# Designing a nanobody against a MaoC-like domain protein

The target is a MaoC-like domain-containing protein from Actinomycetota.

Target sequence: MTAQVAYADVEPGTELPSRSFPVDRARLVRYAGASGDFNPIHWNERFAKDVGLPDVIAHGMFTMAEAARVVTDWTGDPGALVEYGVRFTKPVVVPDDEEGAVIEVAAKVAKKLDDEERTVQIDLTVTSAGTKVLGMSRAVVRLA

Starting nanobody, numbered sequentially rather than by an antibody scheme: EVQLVESGGGLVQAGGSLRLSCVASGITLSDYFLAWYRQPPGNERDWVATIIDGNTRYADSVKGRFTVSRDNAKNTLYLQMNSLEPEDTATYYCWDGARSIWGQGTLVTVSS

Here is the predicted structure of the unmutated complex.
């Protein structure tokens, strides 16, 4: 598989298409089953509040994975992603209602790293309900 | 490797104190949800204390006796345990709630 974005066609400041990723309580239940993380903070509202959270929260790894889709959809090739790192700063709070929560992701090319390897750094801005939920969110991708 | 390693457990007399440490390597501890849990012999893992964004919460059974804190420069979570009781005997686990990872545990035995 080859990245669909050419290295020569990007420059620092190039914006990736923004994405919004909805998440509700049912989605968290499915993720708990798939991941094996059954901590009650992800499904038990009483427990989440008892331990100091405002409500049930999404798994941090779920949020990180959803945010990565901005990059992998842009390249068209998950294999183009060479490095990806985040700092977990705030939880995505998921209320028990029809709307749930939304993870908002914007991304841009921060710099071109290596002309021979055709790698660029992508900086991501990841928010939910106006709060940054992932910090220092950076991907390195190899372009065509 | 990515891991959390607890230390500081041991045998202590009732009324005594211990300080547990949990050092993260290969990752930075999350900013928003770190916790201590404990598993008494033959029982389920129970929540003990949480630190969320600098704010702390405690299970009723340890409130006033235990203090959770963190040192970001050392990438370490602490649990100060005072006025220990035999019912505090358990394996204590560190948990990073964002990454869904557990430490290996450190045993605390409180003798009467």
């Amino acid at each position: 598989m080859t990245a669909q974005v050419a290295y020569a066609d990007v420059e620092p400041g190039t914006e990736l298409p923004s994405r919004s990723f909805p998440v509700d309580r049912a989605r968290l239940v499915r993720y708990a089953g798939a991941s094996g993380d059954f901590n009650p903070i992800h499904w038990n509202e009483r427990f989440a509040k008892d331990v100091g959270l405002p409500d049930v929260i999404a798994h941090g790894m779920f949020t990180m994975a959803e945010a990565a889709r901005v990059v992998t959809d842009w390249t068209g090739d998950p294999g183009a992603l060479v490095e990806y790192g985040v700092r977990f700063t705030k939880p995505v709070v998921v209320p028990d209602d029809e709307e749930g929560a939304v993870i908002e992701v914007a991304a841009k090319v921060a710099k071109k790293l290596d002309d021979e390897e055709r790698t660029v750094q992508i900086d991501l801005t990841v928010t939910s309900a106006g709060t940054k939920v992932l910090g220092m969110s950076r991907a390195v991708v190899r372009l065509a | 490797e990515v891991q959390l390693v607890e230390s500081g457990g041991g045998l202590v007399q009732a009324g005594g104190s211990l300080r547990l440490s949990c050092v993260a390597s290969g990752i930075t501890l999350s900013d928003y949800f770190l916790a201590w849990y404990r598993q008494p012999p033959g029982n389920e893992r129970d929540w003990v204390a949480t630190i969320i964004d600098g704010n702390t919460r405690y299970a009723d059974s340890v409130k006033g006796r235990f203090t959770v804190s963190r040192d970001n420069a050392k990438n370490t979570l602490y649990l100060q345990m005072n006025s220990l009781e035999p019912e505090d005997t358990a394996t204590y686990y560190c948990w990073d709630g964002a990454r869904s990872i557990w430490g290996q545990g450190t045993l605390v035995t409180v003798s009467s």

All the structures and binding effects described here come from computation, not from measurement.

Mutant 1. Applied to the starting binder, glutamate in place of Tyr32, lysine in place of Ile52 and alanine in place of Gly97 are predicted to be highly detrimental to binding. In the parent sequence, Tyr32 lies along target residues Phe88 to Pro91, and Ile52 rests on the target's Gly52 and Leu53. Charged replacements may suit these largely nonpolar contacts poorly, but the mutant cannot be placed reliably on the target, so the cause is uncertain.

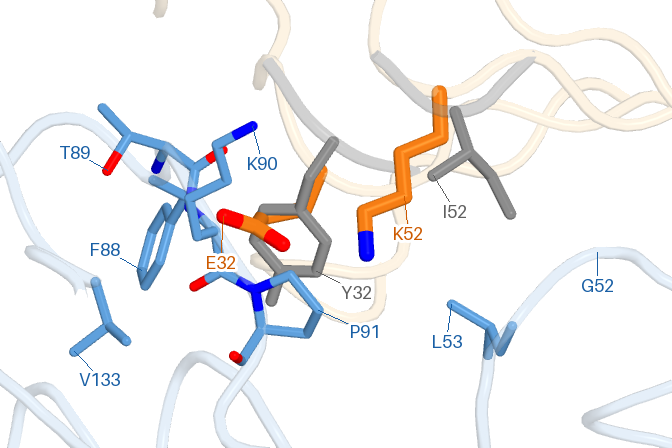
Glutamate in place of Tyr32 and lysine in place of Ile52, overlaid on the parent's pose, with old side chains gray, new ones orange and target residues such as Leu53 and Phe88 blue. These views use one predicted model apiece and draw its polar contacts as dashes; the text goes by what most predictions agree on, which may be fewer bonds.

Mutant 2. As a variant of the parent sequence, the mutant with methionine in place of Ile52, asparagine in place of Asp53 and leucine in place of Gly97 is a much weaker predicted binder. Met52 keeps isoleucine's neighbours, but Asn53 gives up a salt bridge to target Lys90. Leu97 reaches the target's Ile41 and Ile57, while binder Phe33 loses Ile41 and binder Tyr32 loses target Phe88. Both the missing charge and crowding by leucine could contribute.

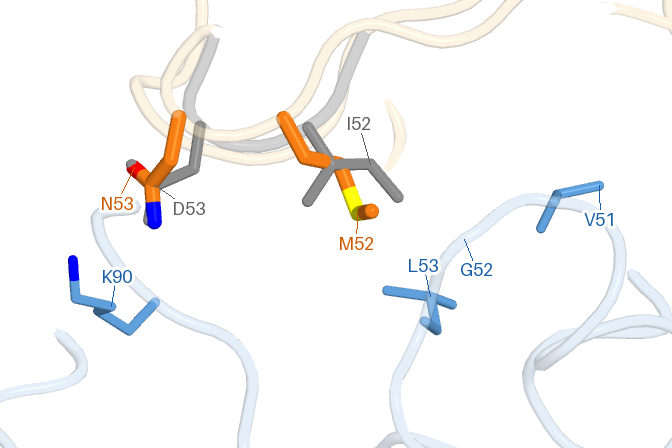
Methionine in place of Ile52 and asparagine in place of Asp53, beside target Gly52, Leu53 and Lys90.

Mutant 3. Swap in tryptophan in place of Tyr32, tyrosine in place of Arg57 and serine in place of Trp95, and predicted binding ends up weaker. The nanobody adopts a different pose. Trp32 finds no lasting contact, nor does Ser95, whose predecessor lay against target Asn39 and Ile41. Tyr57 meets the target's Gly52 and Leu53 but lacks arginine's hydrogen bonds to the backbone of target Lys49 and Asp50. With the whole binder shifted, no single mutation can be blamed.

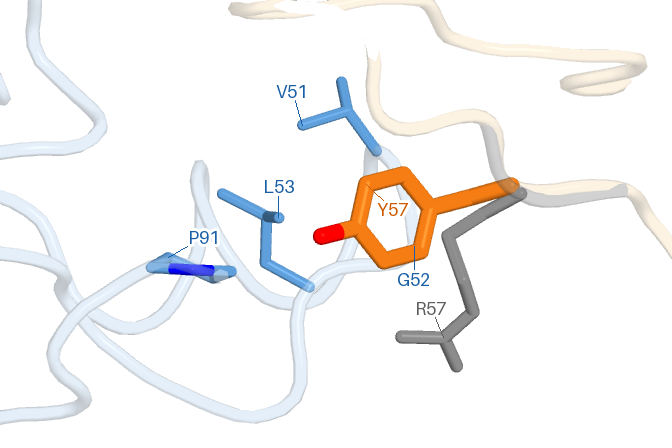
Tyrosine in place of Arg57 near target Val51, Gly52 and Leu53, with the parent overlaid on the new pose.

Mutant 4. The mutations evaluated are phenylalanine in place of Ile52, tryptophan in place of Arg99 and asparagine in place of Ser100. This binder is predicted to bind more strongly than the parent sequence. Phe52 keeps target Leu53 and trades Gly52 for Pro54 and Pro91, whose rings are good partners for an aromatic side chain. Trp99 adds target Met61 to the existing Phe88 contact, and Asn100 hydrogen-bonds to target Asp37 as serine does. Binder Ala98 loses a backbone hydrogen bond to target Gly60. The credit cannot be divided, and all three mutations carry forward.

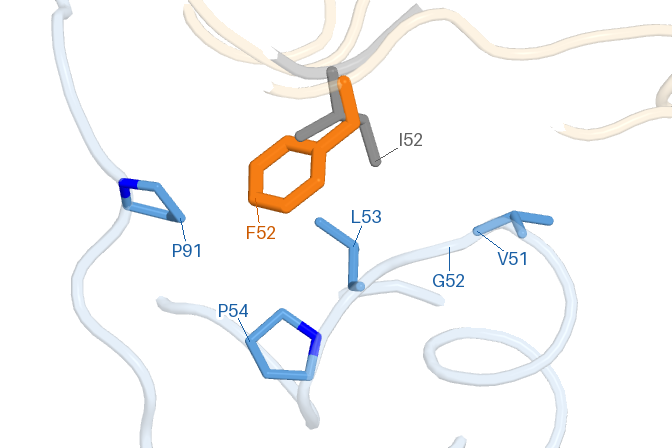
Phenylalanine in place of Ile52, with target Leu53, Pro54 and Pro91.

Mutant 5. Applied to this new parent sequence, phenylalanine in place of Tyr32 and serine in place of Asn100 are predicted to be detrimental to binding. Phe32 retains tyrosine's contacts and adds target Ile57, while Ser100 still hydrogen-bonds to target Asp37. Binder Trp95 exchanges target Ile41 for Asp37. These small differences do not explain the decline.

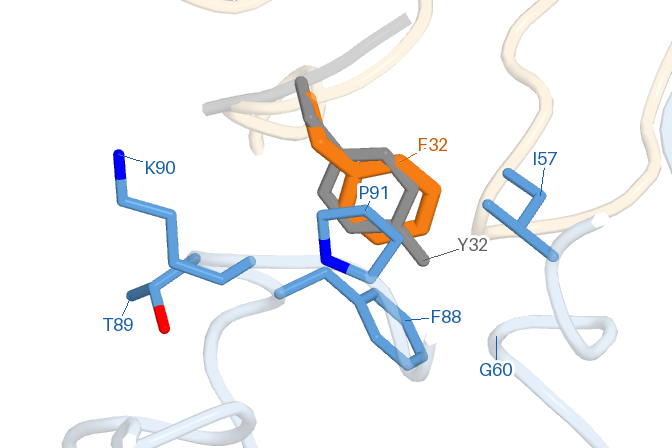
Phenylalanine in place of Tyr32, with target Ile57 and Phe88 to Pro91.

Mutant 6. The variant with leucine in place of Phe33 and lysine in place of Arg57 is a stronger predicted binder than the parent sequence. Phe33 sits against target Ile41, Val51 and Leu53, whereas the smaller leucine only grazes the surface. Lys57 stays on the target's Val51 and Gly52 and gains a hydrogen bond to the backbone of its Asp50. Elsewhere, binder Trp99 now reaches target Met64 and Val86, and binder Asp31 settles against target Phe88, hinting that the loops seat more closely. Both mutations are kept.

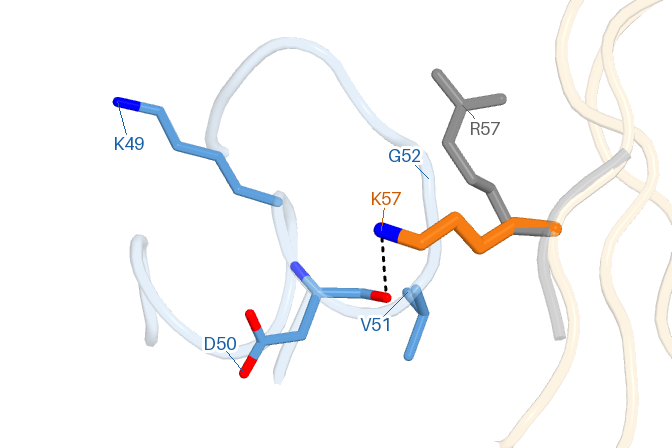
Lysine in place of Arg57, alongside target Lys49 to Gly52.

Mutant 7. Put glutamine in place of Asp53 and phenylalanine in place of Trp95, and the nanobody is expected to bind much like the parent sequence. Gln53 exchanges the salt bridge with target Lys90 for contact with Pro91. Phe95 only brushes target Asn39, and binder Trp99 loses target Met64 and Val86. The contacts do not show why these losses cost so little, but the salt bridge appears dispensable here. The parent sequence stays.

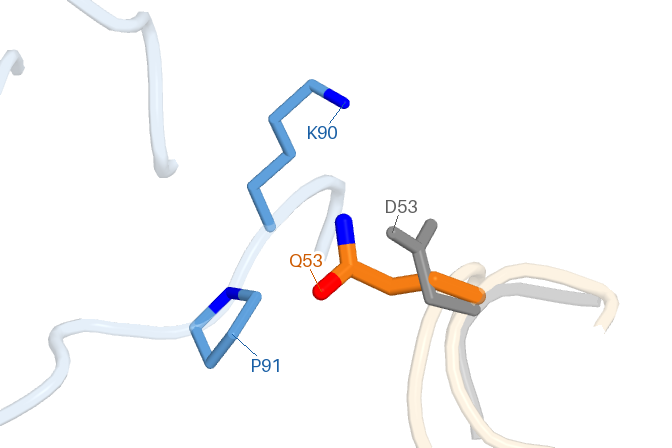
Glutamine in place of Asp53, next to target Lys90 and Pro91.

Mutant 8. The mutations evaluated are glutamate in place of Phe52 and asparagine in place of Asp53. This binder is predicted to bind far more weakly than the parent sequence. Glu52 hardly engages the target patch of Leu53, Pro54 and Pro91 that phenylalanine covers, and Asn53 forms no salt bridge with target Lys90. Since mutant 7 tolerates losing that bridge, a carboxylate facing a nonpolar patch is the likelier problem, though asparagine may share the blame.

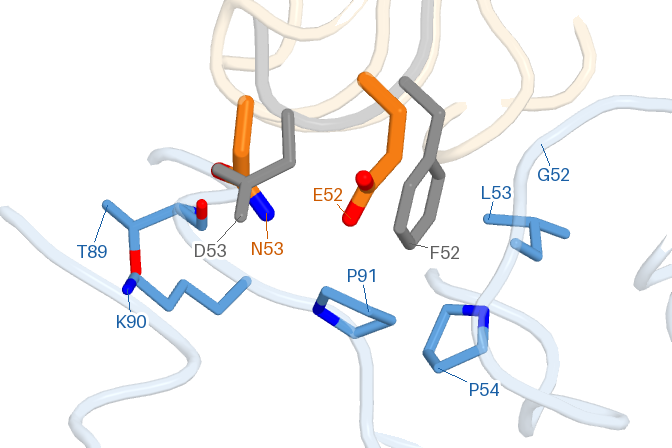
Glutamate in place of Phe52 and asparagine in place of Asp53, with target Leu53, Pro54, Lys90 and Pro91.

Mutant 9. Applied to the parent sequence, leucine in place of Phe52 and phenylalanine in place of Trp95 are predicted to be very harmful to binding. Leu52 touches the target's Gly52 and Leu53 but misses both prolines, and Phe95 again has little hold on target Asn39. The same Phe95 appears in the neutral mutant 7, so suspicion falls on Leu52. Being hydrophobic does not seem to be enough at this position.

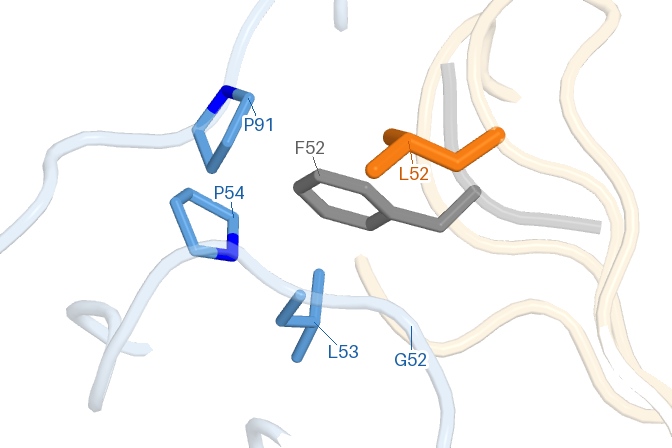
Leucine in place of Phe52, with target Gly52, Leu53, Pro54 and Pro91.

Mutant 10. As a variant of the parent sequence, the mutant with glutamate in place of Asp31 and leucine in place of Thr50 is computed to be a stronger binder. Glu31 keeps the backbone hydrogen bond to target Phe88 but loses the salt bridge to target Arg87. Leu50 replaces threonine's hydrogen bond to the backbone of target Val51 with nonpolar contact against that residue. Covering the valine may outweigh the lost polar interactions, although neither mutation is tested alone. Both join the parent sequence.

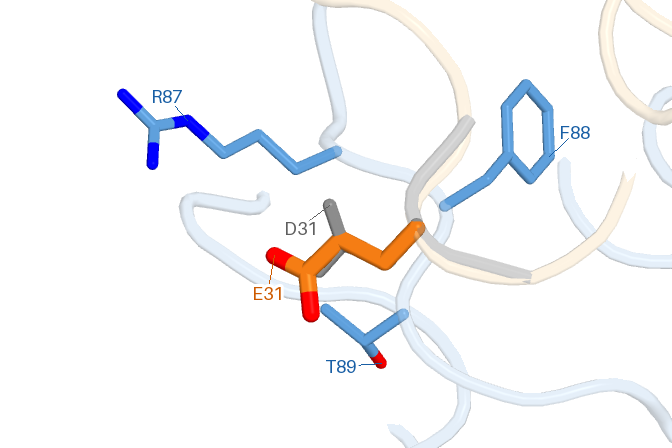
Glutamate in place of Asp31, beside target Arg87, Phe88 and Thr89.

Mutant 11. Swap in threonine in place of Ser30, tryptophan in place of Asp53 and proline in place of Ala98, and modelled binding ends up far weaker. Position 30 remains at the fringe of the interface, and Pro98 preserves alanine's contacts with target Met61 and Phe88. Trp53 leans on target Lys90 without pairing with its charge. Binder Glu31, though unchanged, loses its backbone hydrogen bond and its contact with target Phe88 and Thr89, so a disturbed CDR1 loop may be responsible.

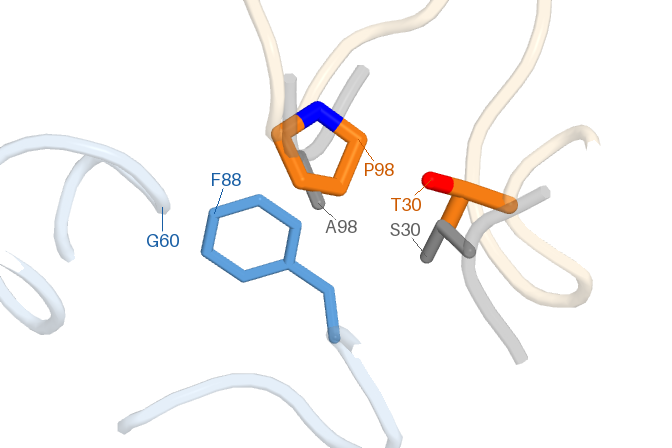
Proline in place of Ala98 and threonine in place of Ser30, with target Gly60 and Phe88.

Mutant 12. The mutations evaluated are isoleucine in place of Phe52 and arginine in place of Trp99, both returns to starting residues. This binder is predicted to bind about as strongly as the parent sequence, which is retained. Ile52 leaves the prolines and rests on target Val51 and Leu53. Arg99 loses target Met64 but keeps Met61 and Phe88 and hydrogen-bonds to the Val86 backbone, while binder Ala98 regains its bond to target Gly60. These polar gains may offset the reduced packing. The result also hints that Asn100 matters in mutant 4, though the surrounding sequence now differs.

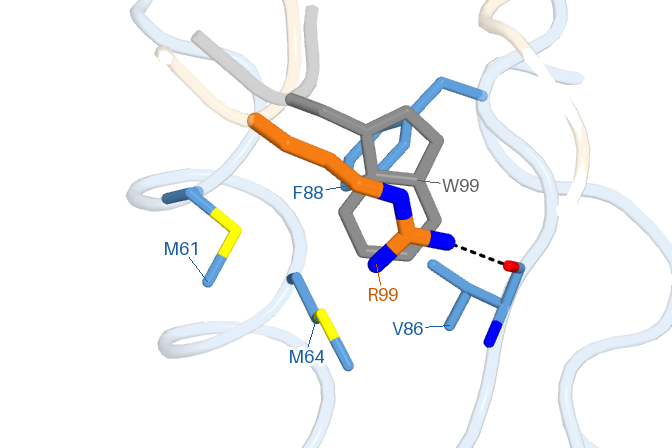
Arginine in place of Trp99, among target Met61, Met64, Val86 and Phe88.

Mutant 13. Applied to the parent sequence, phenylalanine in place of Tyr32 and leucine in place of Trp99 are predicted to be strongly detrimental to binding. Phe32 keeps tyrosine's partners. Leu99 holds target Met61 and Phe88 but falls short of Met64 and Val86, offering neither tryptophan's breadth nor arginine's hydrogen bond. Binder Thr28 also slips off target Arg87. Leucine's short reach is a plausible cause, but Phe32 also appears in mutant 5, so the tyrosine hydroxyl may matter too.

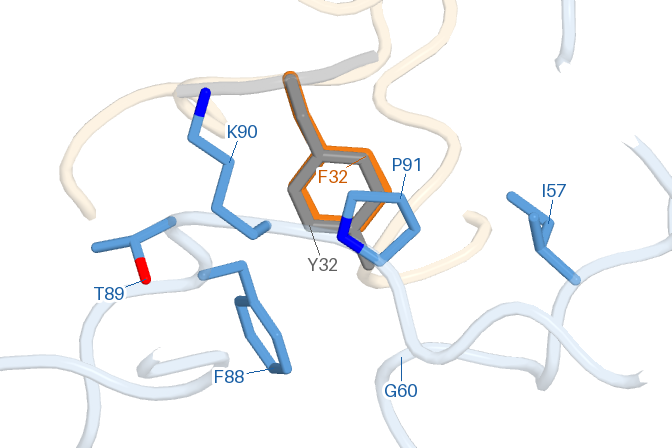
Phenylalanine in place of Tyr32, near target Gly60 and Phe88 to Pro91.

Mutant 14. The variant with leucine in place of both Phe52 and Trp99 is a far weaker predicted binder than the parent sequence. Leu52 lies on target Val51 to Leu53, away from the prolines, and Leu99 again misses target Met64 and Val86. Binder Trp47 loses target Val51, but it also does so in mutant 12. Isoleucine and arginine are tolerated at these same positions, which suggests that shape and reach count for more than hydrophobicity alone.

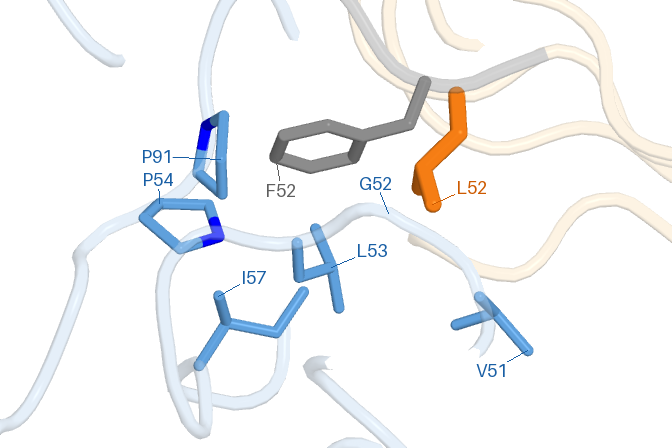
Leucine in place of Phe52, with target Val51 to Pro54, Ile57 and Pro91.

Mutant 15. Put leucine in place of Tyr32, glutamate in place of Leu50 and leucine in place of Ala98, and predicted binding ends up much weaker. No dependable bound structure emerges, so only the parent's contacts offer clues. Tyr32 and Ala98 both touch target Phe88, where the mutations remove a ring and enlarge a small side chain. Glu50 would also bring a charge against the target's nonpolar Val51.

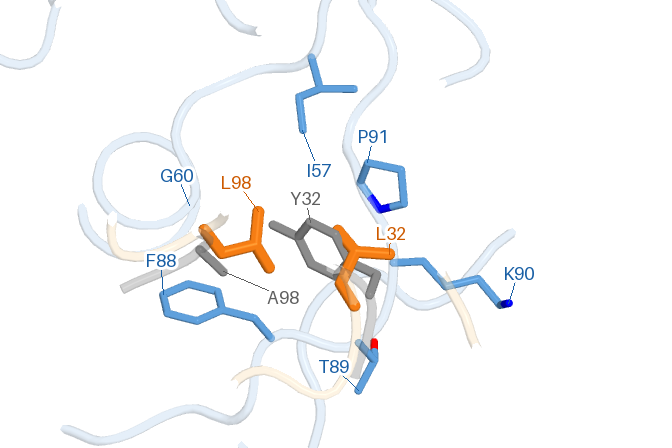
Leucine in place of both Tyr32 and Ala98, with target Ile57, Gly60 and Phe88 to Pro91.

The best design overall is mutant 10, which has a confidently modelled interface and is predicted to bind far better than the starting nanobody. It carries Glu31, Leu33, Leu50, Phe52, Lys57, Trp99 and Asn100.

Final sequence: EVQLVESGGGLVQAGGSLRLSCVASGITLSEYLLAWYRQPPGNERDWVALIFDGNTKYADSVKGRFTVSRDNAKNTLYLQMNSLEPEDTATYYCWDGAWNIWGQGTLVTVSS

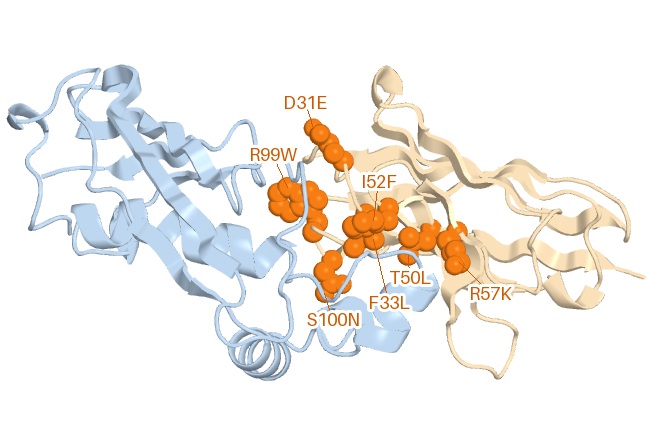
The whole final complex, with the target pale blue, the binder pale orange and side chains that differ from the start as orange spheres.

So what does this target want from a binder? The mutations always come in groups, so each preference is an inference. The predictions favor surrounding target Phe88 with CDR1 and CDR3: tyrosine at binder position 32, a small alanine at 98, and a long side chain at 99, either tryptophan or arginine, that reaches target Val86. Backbone hydrogen bonds from binder Glu31 to target Phe88 and from binder Ala98 to target Met61 support this arrangement.

In and around CDR2, the predictions favor leucine at 50 against target Val51, phenylalanine or isoleucine at 52 against target Leu53, and lysine at 57 bonding to the backbone of target Asp50, together with leucine at 33 in CDR1. Polar partners complete the site: binder Asn100 with target Asp37, binder Tyr37 with target Asn39, and binder Asp53 with target Lys90, although glutamine at 53 is tolerated alongside phenylalanine at 95.

The predictions disfavor combinations that replace the binder's Tyr32, put a charge at 50 or 52, place leucine at 52 or 99, or enlarge Gly97 or Ala98.